Editing an antibody Fv against a cupin barrel protein

Target, a Cupin 2 conserved barrel domain-containing protein from Alicyclobacillaceae: MDLYSLQFRDKKIERVCQRGKSKFMQLSLQAGEGIEEHLAPLLLAVVILKGRIAFSTGNQKKEIGELEMLTLDANTLHAVEALEQSIVLLVLTPDDEEKREGIAQ

Starting Fv, heavy and light variable domains: VH: EVQLVESGGSVVQPGRALRLSCAASGIDFALYAYYWVRQAPGKGLEWLGVINLYETTDYYADSVKGRFTISRDNSKNTLYLQMNSLRIEDTAVYYCAKDLIGRGGSYFTLDVWGQGTTVTVSS VL: QSVLTQPRSVSGSPGQSVTISCTGTSSDVGVLKYVSWYQQHPGKAPKFMIYDVSKRASGVPDRFSGSKSGNTASLIISGLQAEDEADYYCSSYLGKGTFVFGGGTQLTVL

Structure prediction before any mutation:
């Protein structure tokens, strides 16, 4: 059993931990900061621990705030912009697809 | 000023391992994706793989799958390429490169390249 | 399996225009996405020139331009100069995290 603190940190993106094939990342963003359009080969859950962000996928944009969560399929382009100082937990988990070549740890 | 500097290239025998490093400066290293690209003597550019800001490298070129591993250490602003079971055909100049990720940019655009480091695999 | 096809070589005289093509050749290529162009002089690292099909990198002269039509991207060099003699590579994202370079085109300035 491992305990992790999810306080606002100086680094904008850090790994919290990795358990098996699942990865937990934290964003610590000031208002106006963000992550440019990007994708990952894993299912993504985005959980707002504090603050509010704008989350964009293709032609869709949603604002999500504290205690809200969204999920995103693997290989979907997305971007994040913090609308206020925000702490965001990212959970990346394996897709249920049968074959994924070049899977890294 | 953004700079990438590769190191660790050397002459090694087939079957051996070698680790390359790519030191970054002038950027917030953790916010970008990074690539390894190689160029065999007299040949074109060959993409080897990518590691994104979520530290996943699910995509490798078929020629290196299972033998090469890309990793990053954000605390040291350093990208790595671990090369195992080296073959004569792995002889090349190895480049690291940064993705352009930024407002108005796109993923898959290699805007900053290192100078390259040379790996020679020979008996 | 050829994925991105470039002509092996092209040539032109100073002041002329040349076009270097980059064509997807299989169904896996689909629509070219995030097309970029790189220039490489002998013994040097590649230099970023064009991204997102047609956007010039900072410091790249206006005589370099890019376009796309269907499954073919083009790099157009007008007002050809001696220093443009180099190898040119296109690149594209093919989906599912796959990124590839074209085979490269040697430009000779006569």
């Amino acid at each position: 059993m491992d305990l992790y603190s999810l306080q606002f940190r100086d680094k904008k993106i850090e790994r919290v931990c990795q358990r098996g094939k699942s990865k937990f990342m934290q964003l610590s963003l000031q208002a106006g900061e963000g992550i440019e359009e990007h994708l990952a080969p894993l299912l993504l859950a985005v959980v707002i621990l504090k603050g509010r962000i704008a989350f964009s996928t293709g032609n869709q944009k949603k604002e999500i705030g504290e205690l809200e969560m969204l999920t995103l399929d693997a290989n979907t382009l997305h971007a994040v912009e913090a609308l206020e100082q925000s702490i965001v937990l990212l959970v990346l988990t394996p897709d249920d697809e049968e074959k994924r070549e070049g899977i890294a740890q | 000023e953004v700079q990438l500097v590769e190191s660790g290239g050397s002459v090694v025998q087939p079957g051996r391992a070698l680790r390359l490093s790519c030191a970054a400066s002038g950027i917030d290293f953790a916010l970008y994706a990074y690539y390894w690209v190689r160029q065999a003597p007299g040949k074109g550019l060959e993409w080897l793989g990518v590691i994104n800001l979520y530290e996943t490298t699910d995509y490798y070129a078929d020629s290196v799958k299972g033998r090469f591993t890309i990793s990053r250490d954000n605390s040291k602003n350093t990208l790595y390429l671990q090369m195992n079971s080296l073959r004569i055909e792995d002889t090349a100049v190895y480049y690291c490169a940064k993705d352009l990720i930024g407002r108005g940019g796109s993923y898959f655009t290699l805007d900053v390249w290192g100078q390259g480091t040379t790996v020679t695999v020979s008996s | 399996q050829s994925v991105l096809t470039q002509p092996r070589s092209v040539s032109g005289s100073p002041g002329q225009s040349v076009t270097i093509s980059c064509t997807g050749t299989s169904s896996d290529v689909g629509v070219l996405k995030y097309v970029s162009w790189y220039q490489q002089h002998p013994g040097k690292a590649p230099k970023f020139m064009i991204y997102d099909v047609s956007k010039r990198a900072s410091g790249v002269p206006d005589r370099f331009s890019g376009s796309k039509s269907g499954n073919t991207a083009s790099l157009i060099i007008s007002g050809l100069q001696a220093e443009d003699e180099a190898d040119y590579y296109c690149s594209s994202y093919l989906g599912k995290g796959t990124f590839v370079f074209g085979g490269g085109t040697q430009l000779t300035v006569l």

The site combines strand residues of the target, including Ile13, Arg15, Lys23, Leu90 and Leu92, with loop residues such as Lys12, Glu36 to Leu42, and Asn75 to His78. The starting Fv meets it mostly through CDR-H2. Binder residues are labelled heavy or light and numbered sequentially along each chain, without an antibody numbering scheme; unlabelled residues are the target's. Every structure and binding outcome here is computed, and none is measured. Each variant is built on the reference, the best design so far, and compared with it.

Heavy N52T + D58L binds about as well as the reference, according to the prediction. Heavy Thr52 loses the hydrogen bond that asparagine makes to the Leu39 backbone. Heavy Leu58 extends the aspartate's contact with Pro41 to Leu39 and Ala40, while heavy Tyr59 leaves Pro41. Gains and losses may cancel, and neither edit is kept.

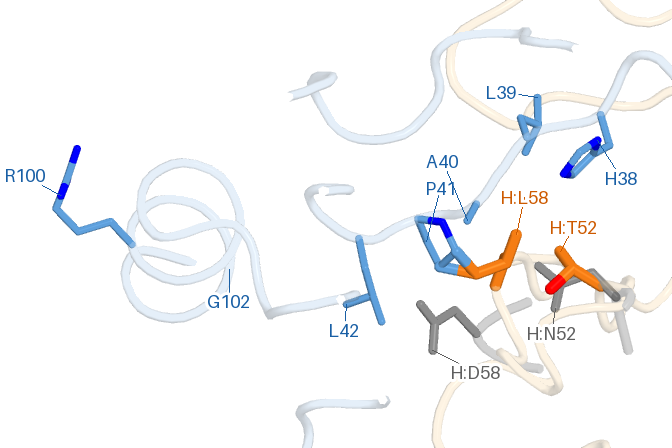
Heavy N52T + D58L near Leu39, Ala40 and Pro41, with old side chains gray, new ones orange and target residues blue. The close-ups each come from a single predicted structure, whose polar contacts are dashed; some don't hold up in repeat predictions, and the text doesn't count them.

What heavy Y54M + E55D + G102Q does to predicted binding is weaken it greatly. The variant has no reliable placement, so only the old contacts can be read. Heavy Tyr54 nestles among Ile13, His38, Ala40, Leu90 and Leu92 and hydrogen-bonds to His78; heavy Glu55 forms a salt bridge with Arg15. Methionine lacks the ring and hydroxyl, and aspartate has less reach, but their effects cannot be separated from the CDR-H3 edit. All are dropped.

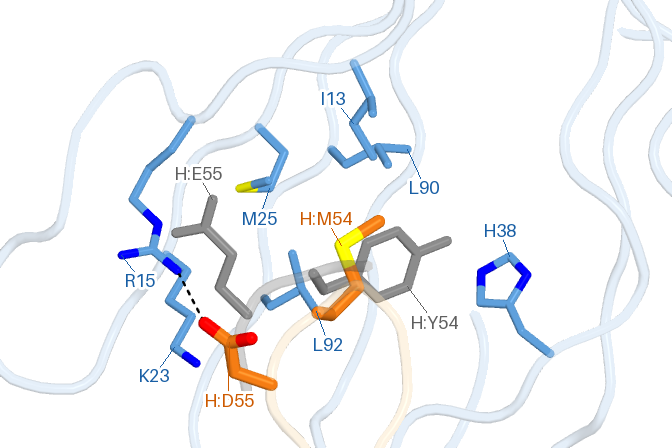
Heavy Y54M + E55D near Ile13, Arg15, His38, Leu90 and Leu92.

A quick pass on heavy G102S: it seems to hurt predicted binding. Heavy Gly102 only grazes Glu36, and the serine variant cannot be placed with certainty. Such a faint contact explains little; perhaps CDR-H3 needs glycine's small size or backbone freedom here. The glycine stays.

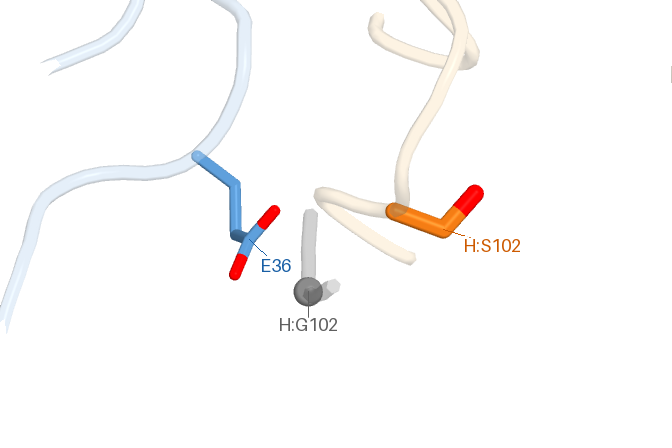
Heavy G102S near Glu36, overlaid on the reference pose.

For heavy D58L + R103K, modelled association is on par with the reference. Heavy Leu58 again adds Leu39 to the Pro41 contact, and heavy Lys103 gives up the arginine's faint touch on Glu36. Heavy Thr56 gains a hydrogen bond to Lys23, but heavy Tyr59 loses both Pro41 and its bond to Asn75. This looks like another even trade, and the reference stands.

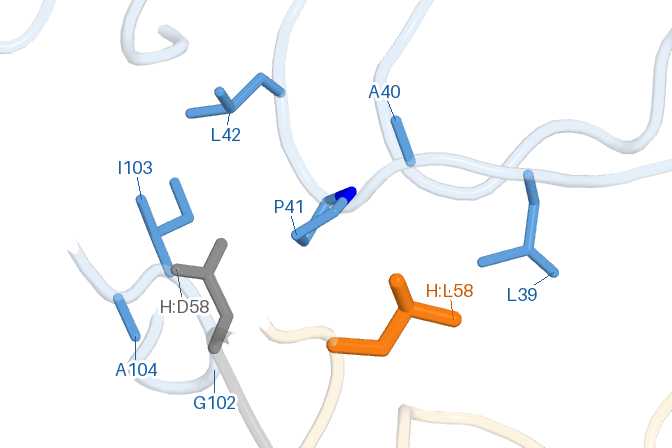
Heavy D58L near Leu39, Ala40, Pro41 and Leu42.

With heavy N52D + L53I + D58F + G104R in place, the Fv is predicted to bind better. It settles differently on the target. Heavy Ile53 keeps His38 and trades Ile35 for Ile13, heavy Phe58 lies against Leu39 and Pro41, and heavy Thr56 bonds to Lys23. Heavy Asp52 loses the bond to Leu39, and heavy Arg104, like the glycine, makes no lasting contact. A phenyl ring plausibly suits the nonpolar Leu39 and Pro41 better than a carboxylate, though no edit can be credited alone. This becomes the reference.

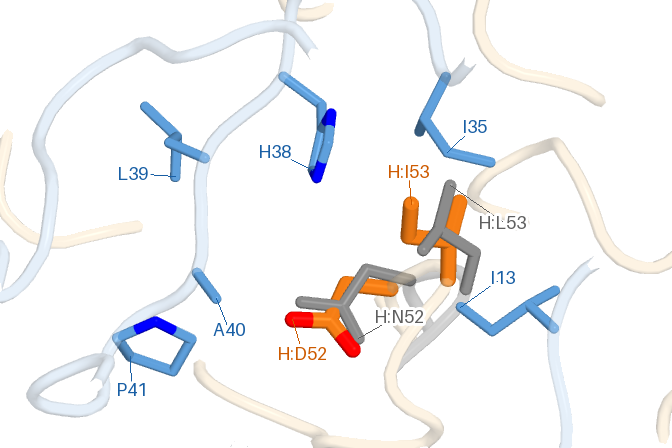
Heavy N52D + L53I near Ile13, Ile35, His38 and Leu39.

The predicted affinity conferred by heavy I53K + F108R trails that of the reference by a wide margin. No dependable pose emerges. In the reference, heavy Ile53 rests on Ile13 and His38, and heavy Phe108 on Leu39. Both edits bring charge to largely nonpolar contacts, where shedding water is probably costly. Neither is kept.

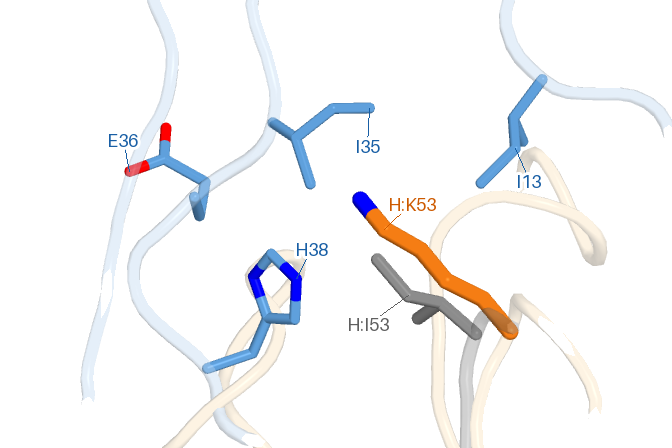
Heavy I53K near Ile13, Ile35 and His38, overlaid on the reference pose.

Heavy L31Y + Y107M + light Y34R binds worse than the reference in the prediction. Heavy Tyr31 presses against Lys12, Ile13 and Ile35, which leucine only brushes, but heavy Ile53 loses Ile13. Heavy Met107 contacts Leu39, giving up the tyrosine's hold on Leu77 and hydrogen bond to Glu37. Light Arg34 skims Leu77 as before. The losses may outweigh the fuller CDR-H1 contact, and the set is discarded.

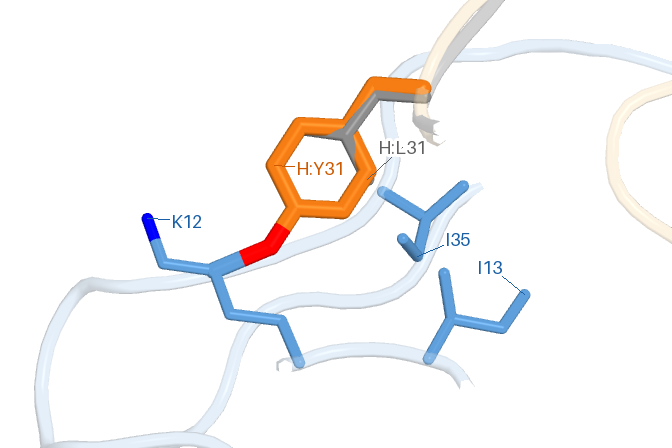
Heavy L31Y near Lys12, Ile13 and Ile35.

The computed effect of heavy A30V + Y54G is to weaken binding sharply. The model cannot settle on a complex. Heavy Ala30 has only a glancing contact with Ile13, whereas heavy Tyr54 fills the pocket and now hydrogen-bonds to both His38 and His78. Emptying that pocket is the likelier cause, though valine is not tested alone. The reference is unchanged.

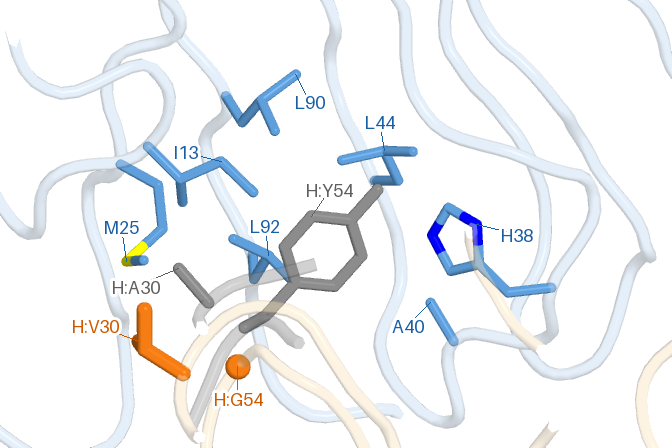
Heavy A30V + Y54G near Ile13, His38, Leu90 and Leu92.

On a quick pass, heavy Y54H + G102S + light Y34I + K96E seems to hurt predicted binding badly. Its placement is uncertain. Histidine is aromatic but shorter and more polar than heavy Tyr54, so it may neither span the pocket nor suit its leucines. Heavy G102S is already unfavorable alone in the starting design, which clouds the attribution. Light Tyr34 and Lys96 have little or no target contact to lose. Nothing carries forward.

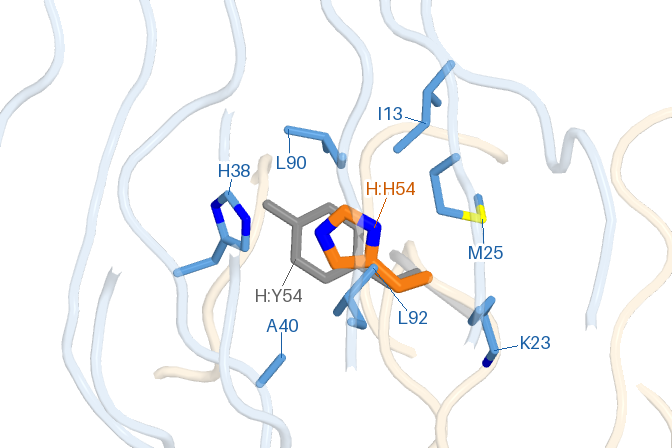
Heavy Y54H near Ile13, His38, Leu90 and Leu92, overlaid on the reference pose.

For heavy I53F, computed association is disfavored relative to the reference. Heavy Phe53 keeps His38 but contacts Ile35 in place of Ile13. The Fv repositions, with heavy Ile101 leaving Glu36 and heavy Phe108 leaving Leu39. Leucine also contacts Ile35 in the starting design, so the ring's bulk is the more likely trouble. Isoleucine stays.

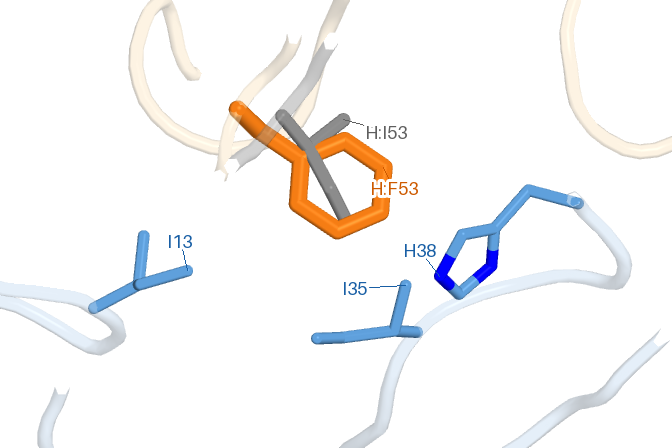
Heavy I53F near Ile13, Ile35 and His38.

With heavy L31F + Y54K + Y107R, the Fv is expected to bind far worse. No trustworthy structure results. Lysine would put a charge in the greasy pocket of heavy Tyr54, while the other edits alter a light contact near Lys12 and the tyrosine bonded to Glu37. The set is dropped. Every variant replacing heavy Tyr54 so far fares very poorly, though always alongside other edits.

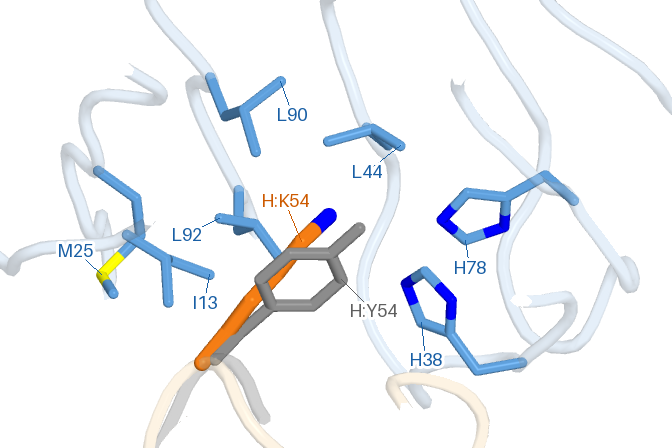
Heavy Y54K near Ile13, His38, His78, Leu90 and Leu92, overlaid on the reference pose.

The modelled affinity of heavy D28E + Y59N + R103K exceeds that of the reference. Heavy Glu28, a methylene longer than aspartate, reaches Lys12 and forms a salt bridge. Heavy positions 59 and 103 have no stable contact before or after, and heavy Ile101 loses Glu36. The bridge is the visible gain, but this variant does not isolate it. All three edits enter the reference.

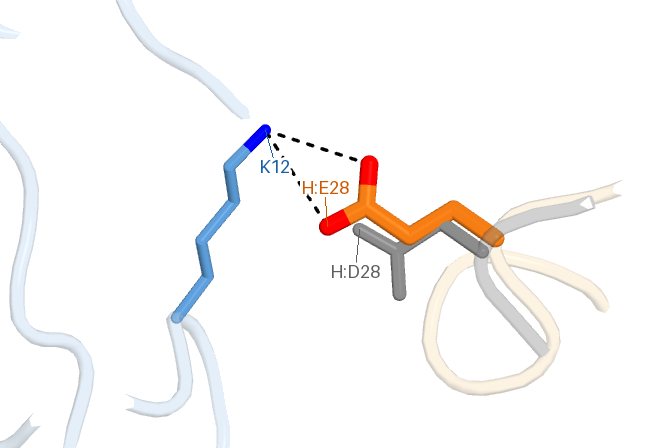
Heavy D28E near Lys12.

According to the prediction, heavy T57P + light Y34F binds better than the reference. Neither new side chain holds the target, and light Phe34 loses the tyrosine's slight touch on Leu77. Elsewhere heavy Asp52 meets Ala40 and heavy Ile101 regains Glu36, while heavy Ile53 slips off Ile13. Proline may stiffen CDR-H2, but the contacts give no clear explanation. Both edits are kept.

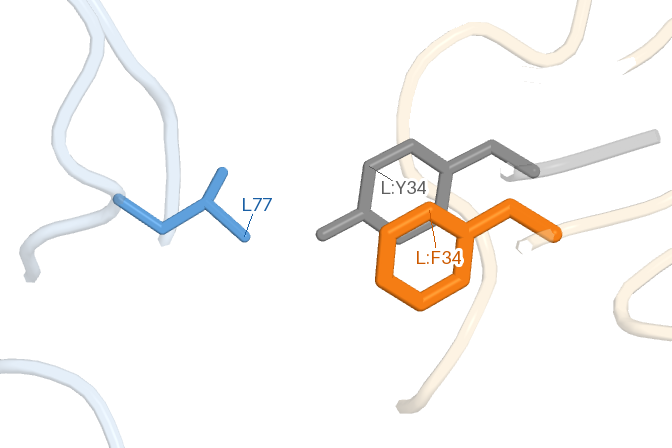
Light Y34F near Leu77.

What heavy D99L does to computed binding is strengthen it. Neither side chain engages the target, yet the Fv changes position. Heavy Ile101 moves from Glu36 to Glu37 and Leu77, heavy Ile53 recovers Ile13, and heavy Tyr107 lets go of Glu37. The edit presumably acts indirectly, by reshaping CDR-H3 or removing a negative charge from a loop facing glutamates. This is the new reference.

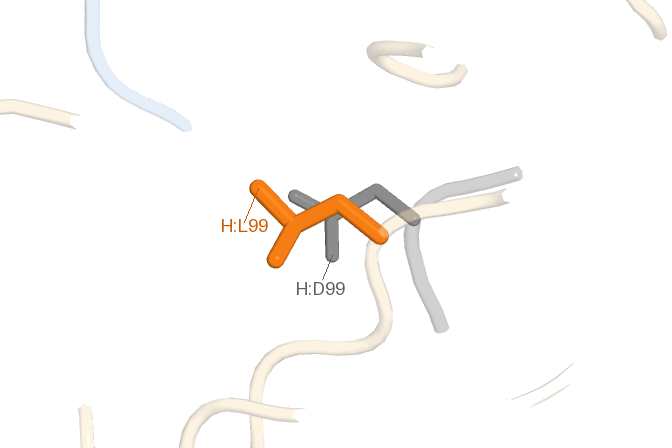
Heavy D99L, with no target residue close enough to draw.

A quick pass on heavy E28D: it seems binding-neutral in the model. The restored aspartate only brushes Lys12, and the salt bridge is gone. That bridge therefore appears to be worth little here, which casts doubt on it as the source of the earlier gain. The reference retains glutamate.

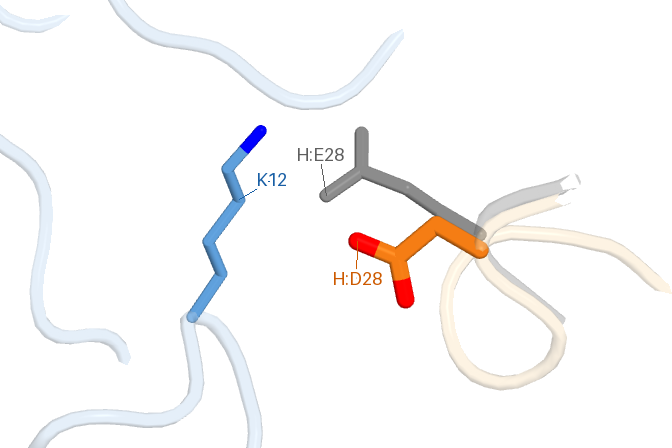
Heavy E28D near Lys12.

For heavy K103E + G105S + light F99Y, predicted association is less favorable than for the reference. Heavy Ser105 hydrogen-bonds to Glu37, which glycine merely skims, but heavy Ile101 loses Leu77. Heavy Glu103 lacks the lysine's faint contact with Glu37, possibly through repulsion. Light position 99 stays clear of the target. The new bond apparently does not make up for the rest, and the edits are dropped.

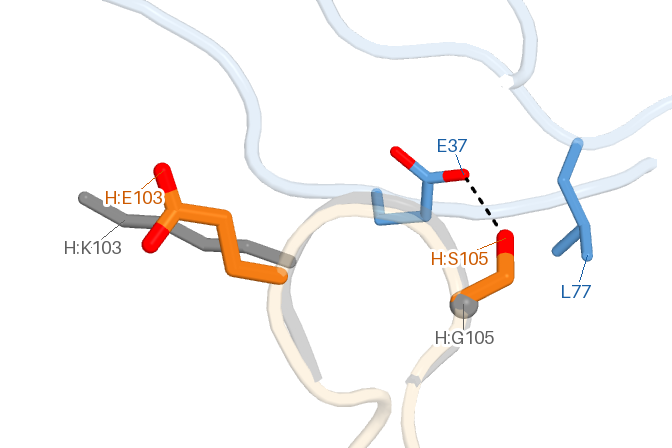
Heavy K103E + G105S near Glu37 and Leu77.

The best design overall carries heavy D28E + N52D + L53I + T57P + D58F + Y59N + D99L + R103K + G104R and light Y34F. It is predicted to bind far better than the start, with a confidently modelled interface.

Final Fv: VH: EVQLVESGGSVVQPGRALRLSCAASGIEFALYAYYWVRQAPGKGLEWLGVIDIYETPFNYADSVKGRFTISRDNSKNTLYLQMNSLRIEDTAVYYCAKLLIGKRGSYFTLDVWGQGTTVTVSS VL: QSVLTQPRSVSGSPGQSVTISCTGTSSDVGVLKFVSWYQQHPGKAPKFMIYDVSKRASGVPDRFSGSKSGNTASLIISGLQAEDEADYYCSSYLGKGTFVFGGGTQLTVL

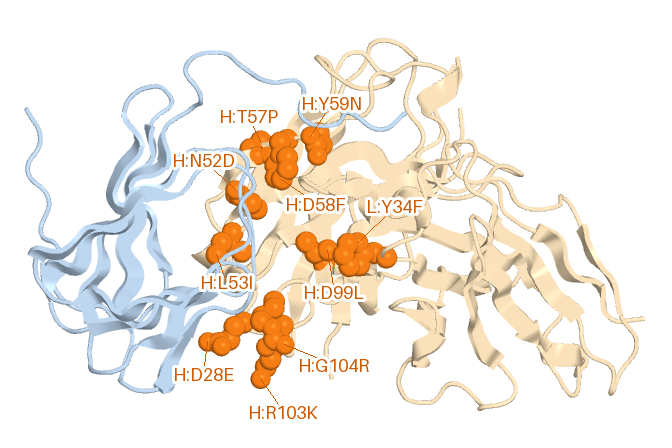
The final complex, with the target pale blue, the Fv pale orange and side chains that differ from the start as orange spheres.

The predictions favor an interface centered on CDR-H2. Heavy 54 appears to need tyrosine, its ring among Ile13, Met25, Ala40, Leu90 and Leu92, with hydrogen bonds to His38 and His78. Beside it they favor a branched aliphatic residue at heavy 53, glutamate at heavy 55 for Arg15, threonine at heavy 56 for Lys23, and phenylalanine at heavy 58 over Pro41, although only position 53 is tested alone.

In CDR-H3, the favored design sets nonpolar heavy Ile101 and Phe108 against Leu77 and makes a backbone hydrogen bond from heavy Arg104 to Glu37. It keeps glycine at heavy 102 and prefers leucine to aspartate at heavy 99. At the edges, light Lys96 rests against Asn75, and heavy Glu28's salt bridge to Lys12 seems optional. The predictions argue against replacing heavy Tyr54, putting a bulky ring at heavy 53, or adding a side chain at heavy 102. Less certainly, they disfavor charge at the nonpolar contacts and an acid at heavy 103 near Glu37.